# Mutating a nanobody against a RelE/ParE family toxin

The target is a bacterial type II toxin-antitoxin system RelE/ParE family toxin.

Target sequence: MNYTIEYYSEEVRLEVDQLPMGMRVRYQHLVERMEIYGSNLGEPHTSPFGDGLFELRIKGSDGIARVFYCTLTGKRIVMLHSFIKKTQKTPSAERKKAETRMKEVKHGW

Starting nanobody, numbered sequentially: QLQLVESGGGLVQAGGSMRLSCAASRNITDLIMGWHRQAPGKQRELVAKIYEGDADYADSVKGRFTISRDNTKNTVYLQMNSLKVEDTAVYYCAARRPGYVDSYWGQGTQVTVSS

The predicted pose of the binder on its target:
């Protein structure tokens, strides 16, 4: 049974949909692999951050898109927050936003 | 933009039955609707959900509780039979769109089951 990809909100879905085309194509390919293989595709594509929080990395010509996501029971993967950054280090504000949303979705349904 | 109002809670003896209602402020046909509960000192837990006629239940309530919906009345129901003291909780109606996890919540209705 395949994994299901969900989004925290429509806003998060739109953030991903508005990525530059090359990044969007690569994002879709990685999501299709996650649907088959699950949340951890391994470096360089995914990195665990602990407590079920992961980061998907999508390299493009204009920087690196980063998508935080988490896992829920029932083979569910939830995209929490995305942003583009030209550096390798994730700003603490972006991580904090994702962690807050992860707590919310883990107490939901 | 979506308001959910629960009703029908109260005091009931163990072994008894109770029906909760959840009135939605707009059309709910395309939504996943659910009932959750939170007992004192516990985390909120999913009790039942329904989407397009398919219902799922927590193991602790299977065979005793039935979720249903009337889309023409924008209303969701939870029929609770064979109630036990451990069913005592605040019951919340919730809604979300398929594919999205952010949710709308009602304010809750108290259900107290006495022995």
């Amino acid at each position: 049974m395949n994994y299901t990809i969900e989004y925290y909100s429509e806003e998060v879905r739109l953030e991903v949909d508005q990525l530059p085309m090359g990044m969007r194509v690569r994002y879709q390919h990685l999501v299709e692999r996650m649907e088959i293989y699950g949340s951890n595709l391994g470096e360089p594509h995914t990195s665990p951050f602990g407590d079920g929080l992961f980061e998907l990395r999508i390299k493009g010509s204009d920087g690196i898109a980063r998508v935080f996501y988490c896992t829920l029971t029932g083979k569910r993967i939830v995209m929490l927050h995305s942003f583009i950054k030209k550096t390798q280090k994730t700003p603490s504000a972006e991580r904090k936003k994702a962690e807050t949303r992860m707590k919310e979705v883990k107490h939901g349904w | 933009q979506l308001q959910l109002v629960e009703s029908g809670g109260g005091l009931v003896q163990a072994g008894g039955s109770m029906r909760l209602s959840c009135a939605a402020s707009r059309n709910i046909t395309d939504l996943i609707m659910g009932w959750h509960r939170q007992a004192p000192g516990k985390q909120r837990e999913l009790v039942a959900k329904i989407y397009e006629g398919d219902a799922d239940y927590a193991d602790s309530v299977k065979g005793r509780f039935t979720i249903s919906r009337d889309n023409t009345k924008n209303t969701v129901y939870l029929q609770m039979n064979s109630l036990k003291v451990e069913d005592t909780a605040v019951y919340y109606c919730a809604a979300r769109r398929p594919g999205y996890v952010d949710s709308y919540w009602g304010q809750g209705t108290q259900v107290t089951v006495s022995s």

Every structure and binding outcome here is computed rather than measured.

## R97P, Y100I, V101W and S103A

Problem: Label R97P/Y100I/V101W/S103A as a gain, a loss or neutral for predicted binding.

Solution: A gain, and this mutant becomes the parent. All four mutations lie in the binder's CDR3. V101 packs against target E6, V78 and V105, and pairs its backbone with target Y7. The larger W101 keeps these contacts, reaches target L72, G108 and W109, and adds hydrogen bonds to E6 and the Y8 backbone. Covering this largely hydrophobic patch plausibly helps, although no mutation is tested alone.

Binder P97 gives up a salt bridge to target E10, I100 covers less than the tyrosine, and A103 trades a hydrogen bond to target W109 for packing. Elsewhere, binder K49 gains a hydrogen bond to the W109 backbone, while binder R96 loses both its salt bridge to target E6 and its proximity to the like-charged target R76.

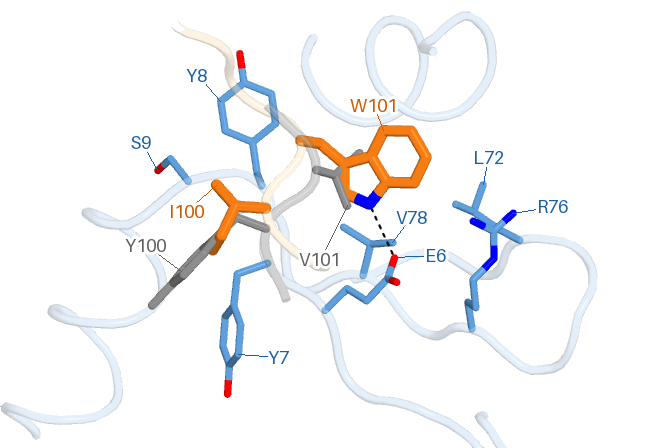
V101W and Y100I (old side chains gray, new ones orange) appear with target residues in blue, including E6, Y7, L72 and V78. In every panel, a dashed line is a polar contact in that particular model; the description keeps to bonds found in a majority of the models.

## A55T, D102P and A103S

Problem: Is predicted binding preserved, improved or reduced following A55T/D102P/A103S?

Solution: Greatly reduced, with no reliable pose. In the parent, D102 forms a backbone hydrogen bond with target Y8. Proline lacks an amide hydrogen and restricts the backbone, so it may disrupt that pairing. Binder A103 rests against target W109, while A55 in CDR2 makes no lasting contact.

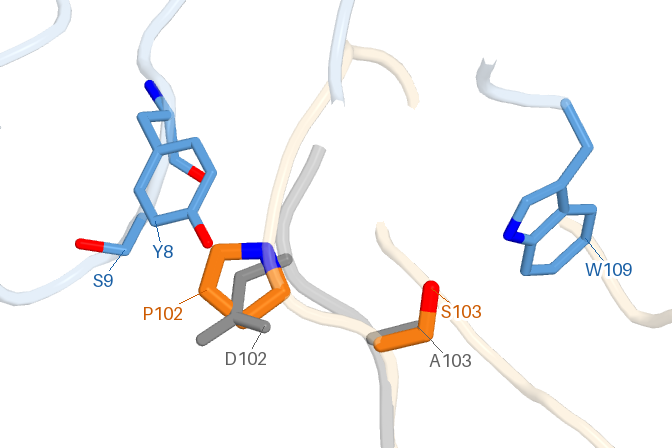
D102P and A103S are laid onto the parent's pose beside target Y8, S9 and W109.

## I32P, G34K, R96G and G99R

Problem: Could you say whether I32P/G34K/R96G/G99R is likely to hurt the interaction?

Solution: Yes, severe harm is predicted, and the binder cannot be placed with confidence. The parent's I32 and G34 in CDR1 and R96 in CDR3 all border target W109. Removing the arginine side chain while introducing proline and lysine may dismantle that tryptophan's pocket.

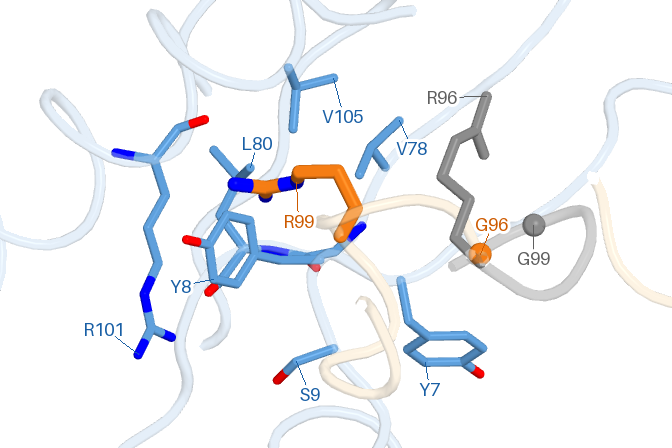
G99R and R96G are overlaid on the parent's pose, with target residues including Y7, Y8 and V78.

## R96W, P97H, I100L and D102N

Problem: Tell me plainly whether R96W/P97H/I100L/D102N helps or harms modelled binding.

Solution: It harms it badly, leaving no dependable pose. The parent's R96 both packs against target W109 and hydrogen-bonds to its backbone. A rigid tryptophan may be unable to do both, though the other CDR3 mutations could share the blame.

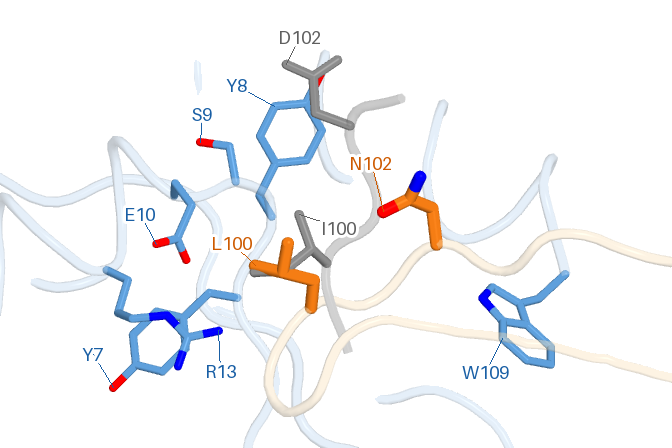
I100L and D102N appear with target Y7 through E10, R13 and W109.

## R96G and I100S

Problem: Classify R96G/I100S as a predicted gain, loss or neutral change.

Solution: A large loss, with no convincing complex. Glycine removes the side chain that holds target W109, and serine offers less packing surface to target S9 and E10. Two parts of the interface probably weaken together.

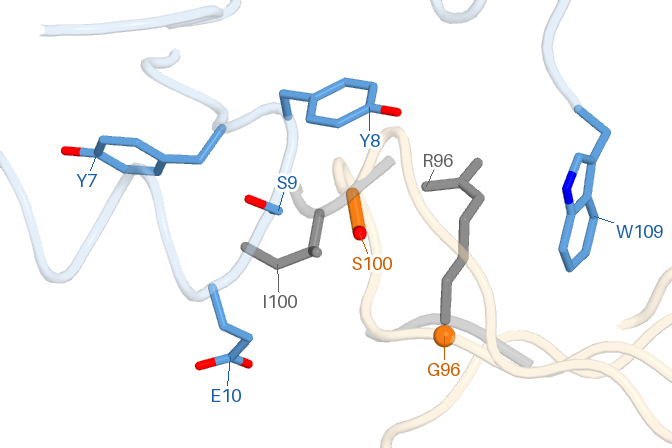
I100S and R96G are laid onto the parent's pose near target S9, E10 and W109.

## I32L, R96Y, G99K and A103S

Problem: Does I32L/R96Y/G99K/A103S preserve, improve or reduce expected binding?

Solution: It reduces it sharply, and the pose becomes uncertain. Binder positions 32, 96 and 103 all touch target W109 in the parent. G99 pairs its backbone with target Y7, perhaps in a conformation easier for glycine than lysine.

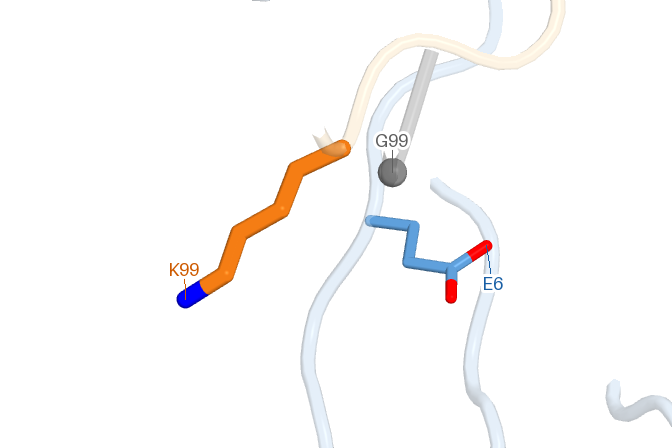
G99K is shown beside target E6.

## I100T and D102R

Problem: Would you expect I100T/D102R to hurt the interaction?

Solution: Yes, predicted binding falls steeply. Binder T100 still touches target S9 but loses E10. R102 keeps the aspartate's contacts with target Y8 and S9 while reversing its charge. Reduced packing, altered electrostatics or both may be responsible.

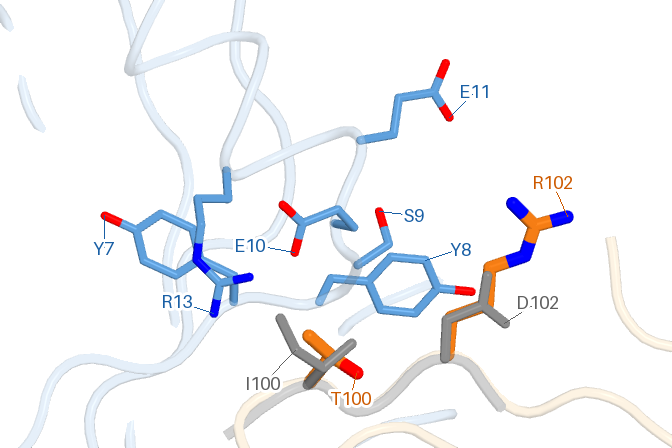
I100T and D102R appear with target Y7 through E11 and R13.

## I32V, G34A and R96S

Problem: Does I32V/G34A/R96S help or harm predicted binding?

Solution: It harms it greatly, and no trustworthy pose emerges. Valine and serine shorten two binder side chains that press against target W109, while alanine adds a methyl group where G34 grazes it. The fit around this tryptophan probably suffers.

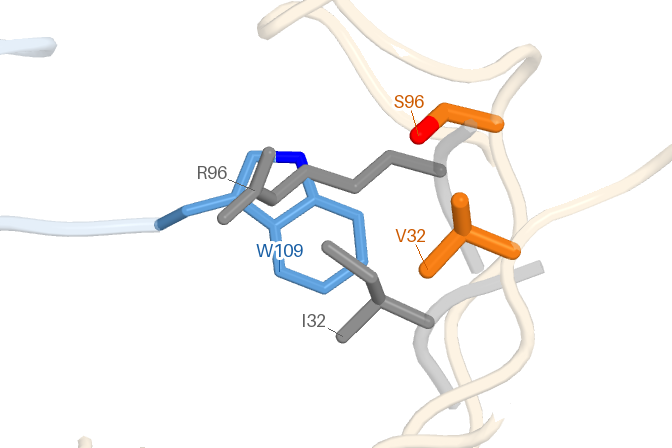
R96S and I32V are shown with target W109.

## A94Y, R96M and I100F

Problem: Label A94Y/R96M/I100F as a gain, a loss or neutral for computed binding.

Solution: A heavy loss, without a reliable pose. The parent's small A94 lies against target W109, where tyrosine may not fit. Methionine retains much of R96's length but cannot donate a side-chain hydrogen bond.

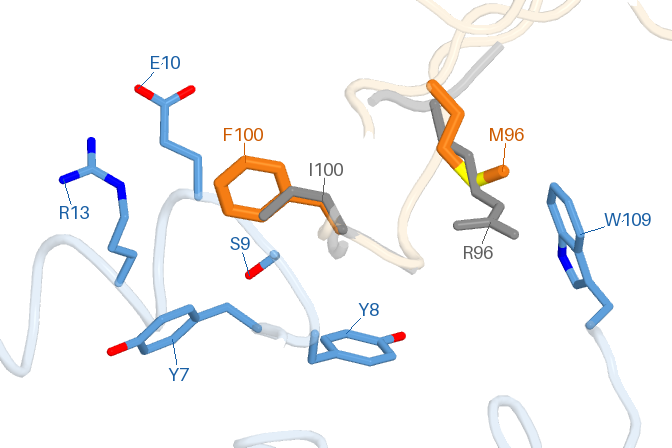
I100F and R96M appear with target Y7 through E10, R13 and W109.

## M33V and D102E

Problem: Is modelled binding preserved, improved or reduced following M33V/D102E?

Solution: Improved, and both mutations carry forward. Binder V33 in CDR1 only brushes target W109, as methionine does. E102 keeps the negative charge, the backbone bond to target Y8 and the packing against Y8 and S9. These unchanged contacts do not explain the gain.

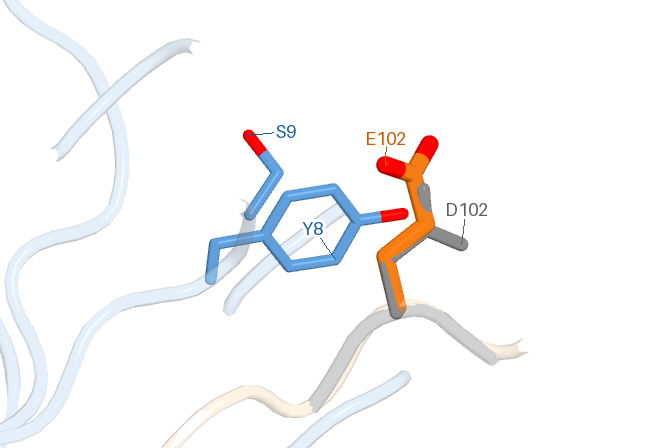
D102E is shown beside target Y8 and S9.

## I32V, A55T, P97K and E102P

Problem: Could you tell me whether I32V/A55T/P97K/E102P is likely to hurt binding?

Solution: Yes, the prediction is much worse, with no secure pose. Binder K97 could in principle pair with target E10, but proline at 102 again threatens the backbone bond to target Y8, and V32 offers target W109 less surface.

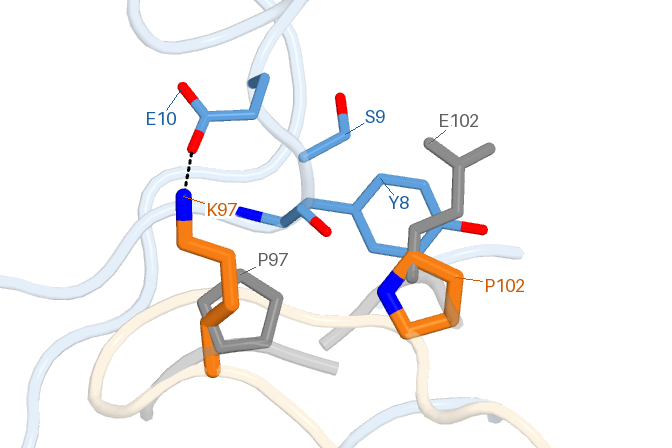
E102P and P97K appear with target Y8, S9 and E10.

## V33M, G99R, I100L and E102A

Problem: Say plainly whether V33M/G99R/I100L/E102A helps or harms expected binding.

Solution: It harms it severely, which the contacts do not explain. All four positions keep their partners, and binder R99 and W101 even add packing against target E6 and Y8, respectively. Losing glycine's flexibility or glutamate's charge might outweigh those additions.

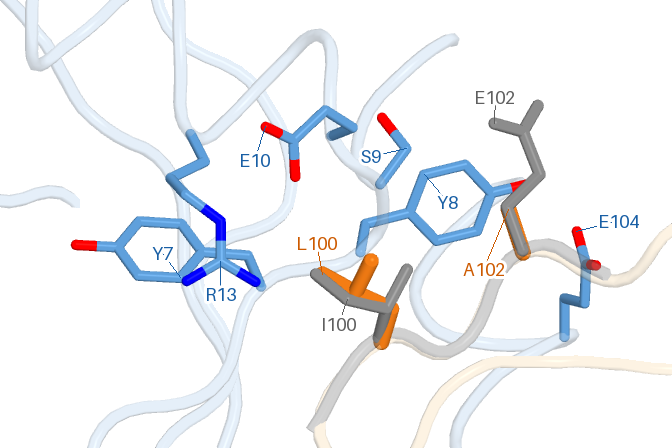
I100L and E102A appear with target Y7 through E10, R13 and E104.

## T29G and E102P

Problem: Is T29G/E102P a gain, a loss or neutral for predicted binding?

Solution: A large loss, and the binder's placement is unclear. T29 in CDR1 has no stable target contact, so suspicion falls on proline disturbing the pairing with target Y8. A more flexible CDR1 could also contribute.

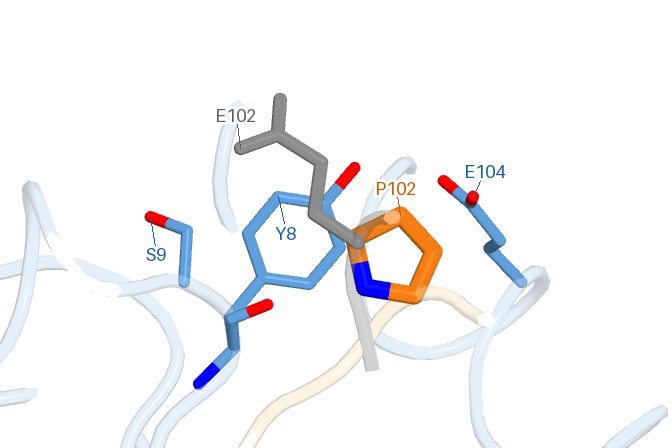
E102P is shown with target Y8, S9 and E104.

## D54S, I100F and E102S

Problem: Does D54S/I100F/E102S preserve, improve or reduce computed binding?

Solution: It reduces it. Binder I100 now packs against target Y7, S9 and E10, and phenylalanine extends this to R13. Binder S102 keeps the glutamate's contacts, while position 54 in CDR2 makes no steady ones. The contacts offer no explanation, though removing two negative charges may matter.

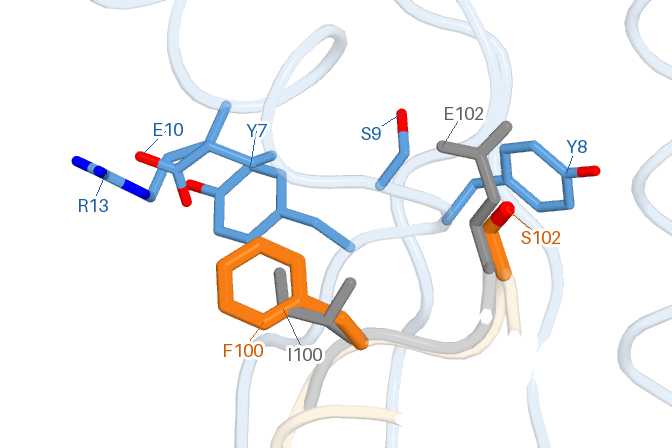
I100F and E102S appear with target Y7 through E10 and R13.

## R96T, I100L and E102R

Problem: Is R96T/I100L/E102R likely to hurt the interaction?

Solution: Yes, a steep decline is predicted, with no credible pose. Threonine is probably too short to reproduce binder R96's hold on target W109, and position 102 again turns positive beside target Y8 and S9.

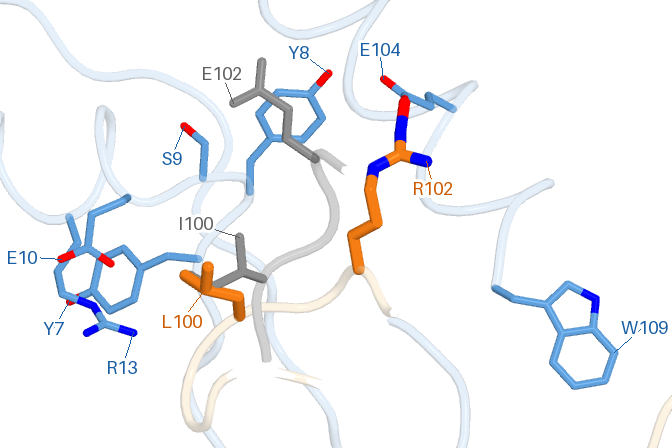
I100L and E102R appear with target residues including Y8, S9, E10 and W109.

## P97Q, G99A and I100A

Problem: Tell me whether P97Q/G99A/I100A helps or harms modelled binding.

Solution: It harms it greatly, leaving the complex uncertain. Replacing proline and glycine may reshape CDR3 where it pairs with target Y7. Alanine at binder position 100 also removes most of the side chain lying against target Y7, S9 and E10.

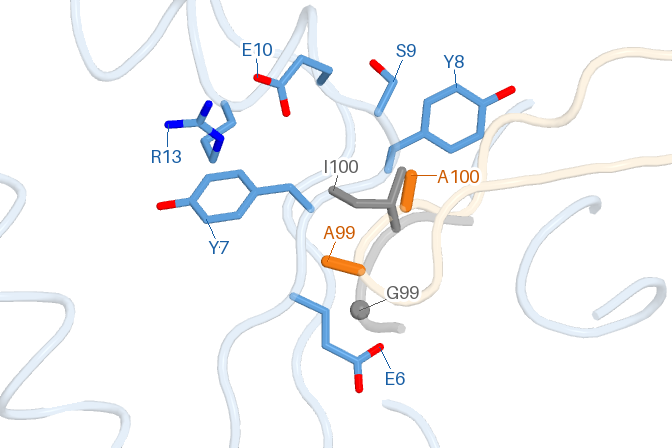
I100A and G99A appear with target E6 through E10 and R13.

## L31Y, G53T and P98K

Problem: Label L31Y/G53T/P98K as a gain, a loss or neutral for expected binding.

Solution: A gain, making this mutant the parent. These binder positions, one in each CDR, have no persistent target contact before or after. An indirect effect on loop shape is possible, but the contacts cannot account for the result.

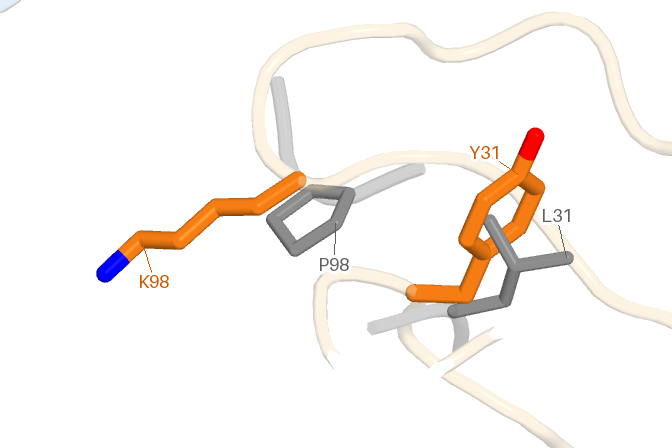
L31Y and P98K are shown, with no target residue near enough to draw.

## I32L, V33L, E102Y and A103W

Problem: Is predicted binding preserved, improved or reduced following I32L/V33L/E102Y/A103W?

Solution: Greatly reduced, with no dependable pose. The parent's I32 packs against target W109, while V33 and A103 just graze it. Reshaping these side chains, especially with a bulky tryptophan, may crowd the pocket. E102Y also removes the negative charge beside target Y8.

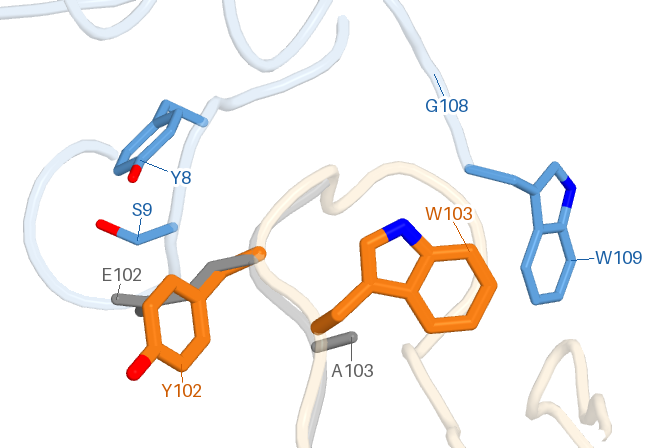
E102Y and A103W appear with target Y8, S9, G108 and W109.

## What the target wants from a binder

The best design carries L31Y, M33V, G53T, R97P, P98K, Y100I, V101W, D102E and S103A. It has a confidently modelled interface and is predicted to bind far better than the start.

Final sequence: QLQLVESGGGLVQAGGSMRLSCAASRNITDYIVGWHRQAPGKQRELVAKIYETDADYADSVKGRFTISRDNTKNTVYLQMNSLKVEDTAVYYCAARPKGIWEAYWGQGTQVTVSS

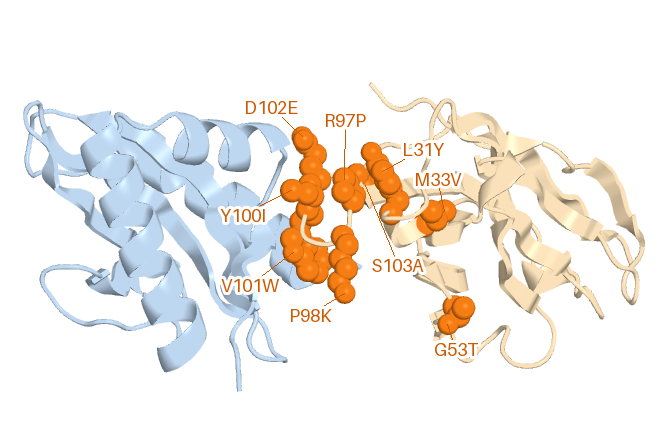
The final complex shows the target in pale blue and the binder in pale orange, with mutated side chains as orange spheres.

The predictions favor a pocket for target W109 built from binder I32, A94, framework H36 and L46, and the long, basic K49 and R96, which also hydrogen-bond to its backbone. They also favor CDR3 backbone pairing with target Y7 and Y8, using glycine at 99, isoleucine at 100, tryptophan at 101 to cover target L72, V78 and V105, and an acidic residue at 102.

They argue against replacing binder R96 or G99, putting proline at 102, or adding bulk at 94 or 103. Because every mutant combines several mutations, each of these preferences remains an inference.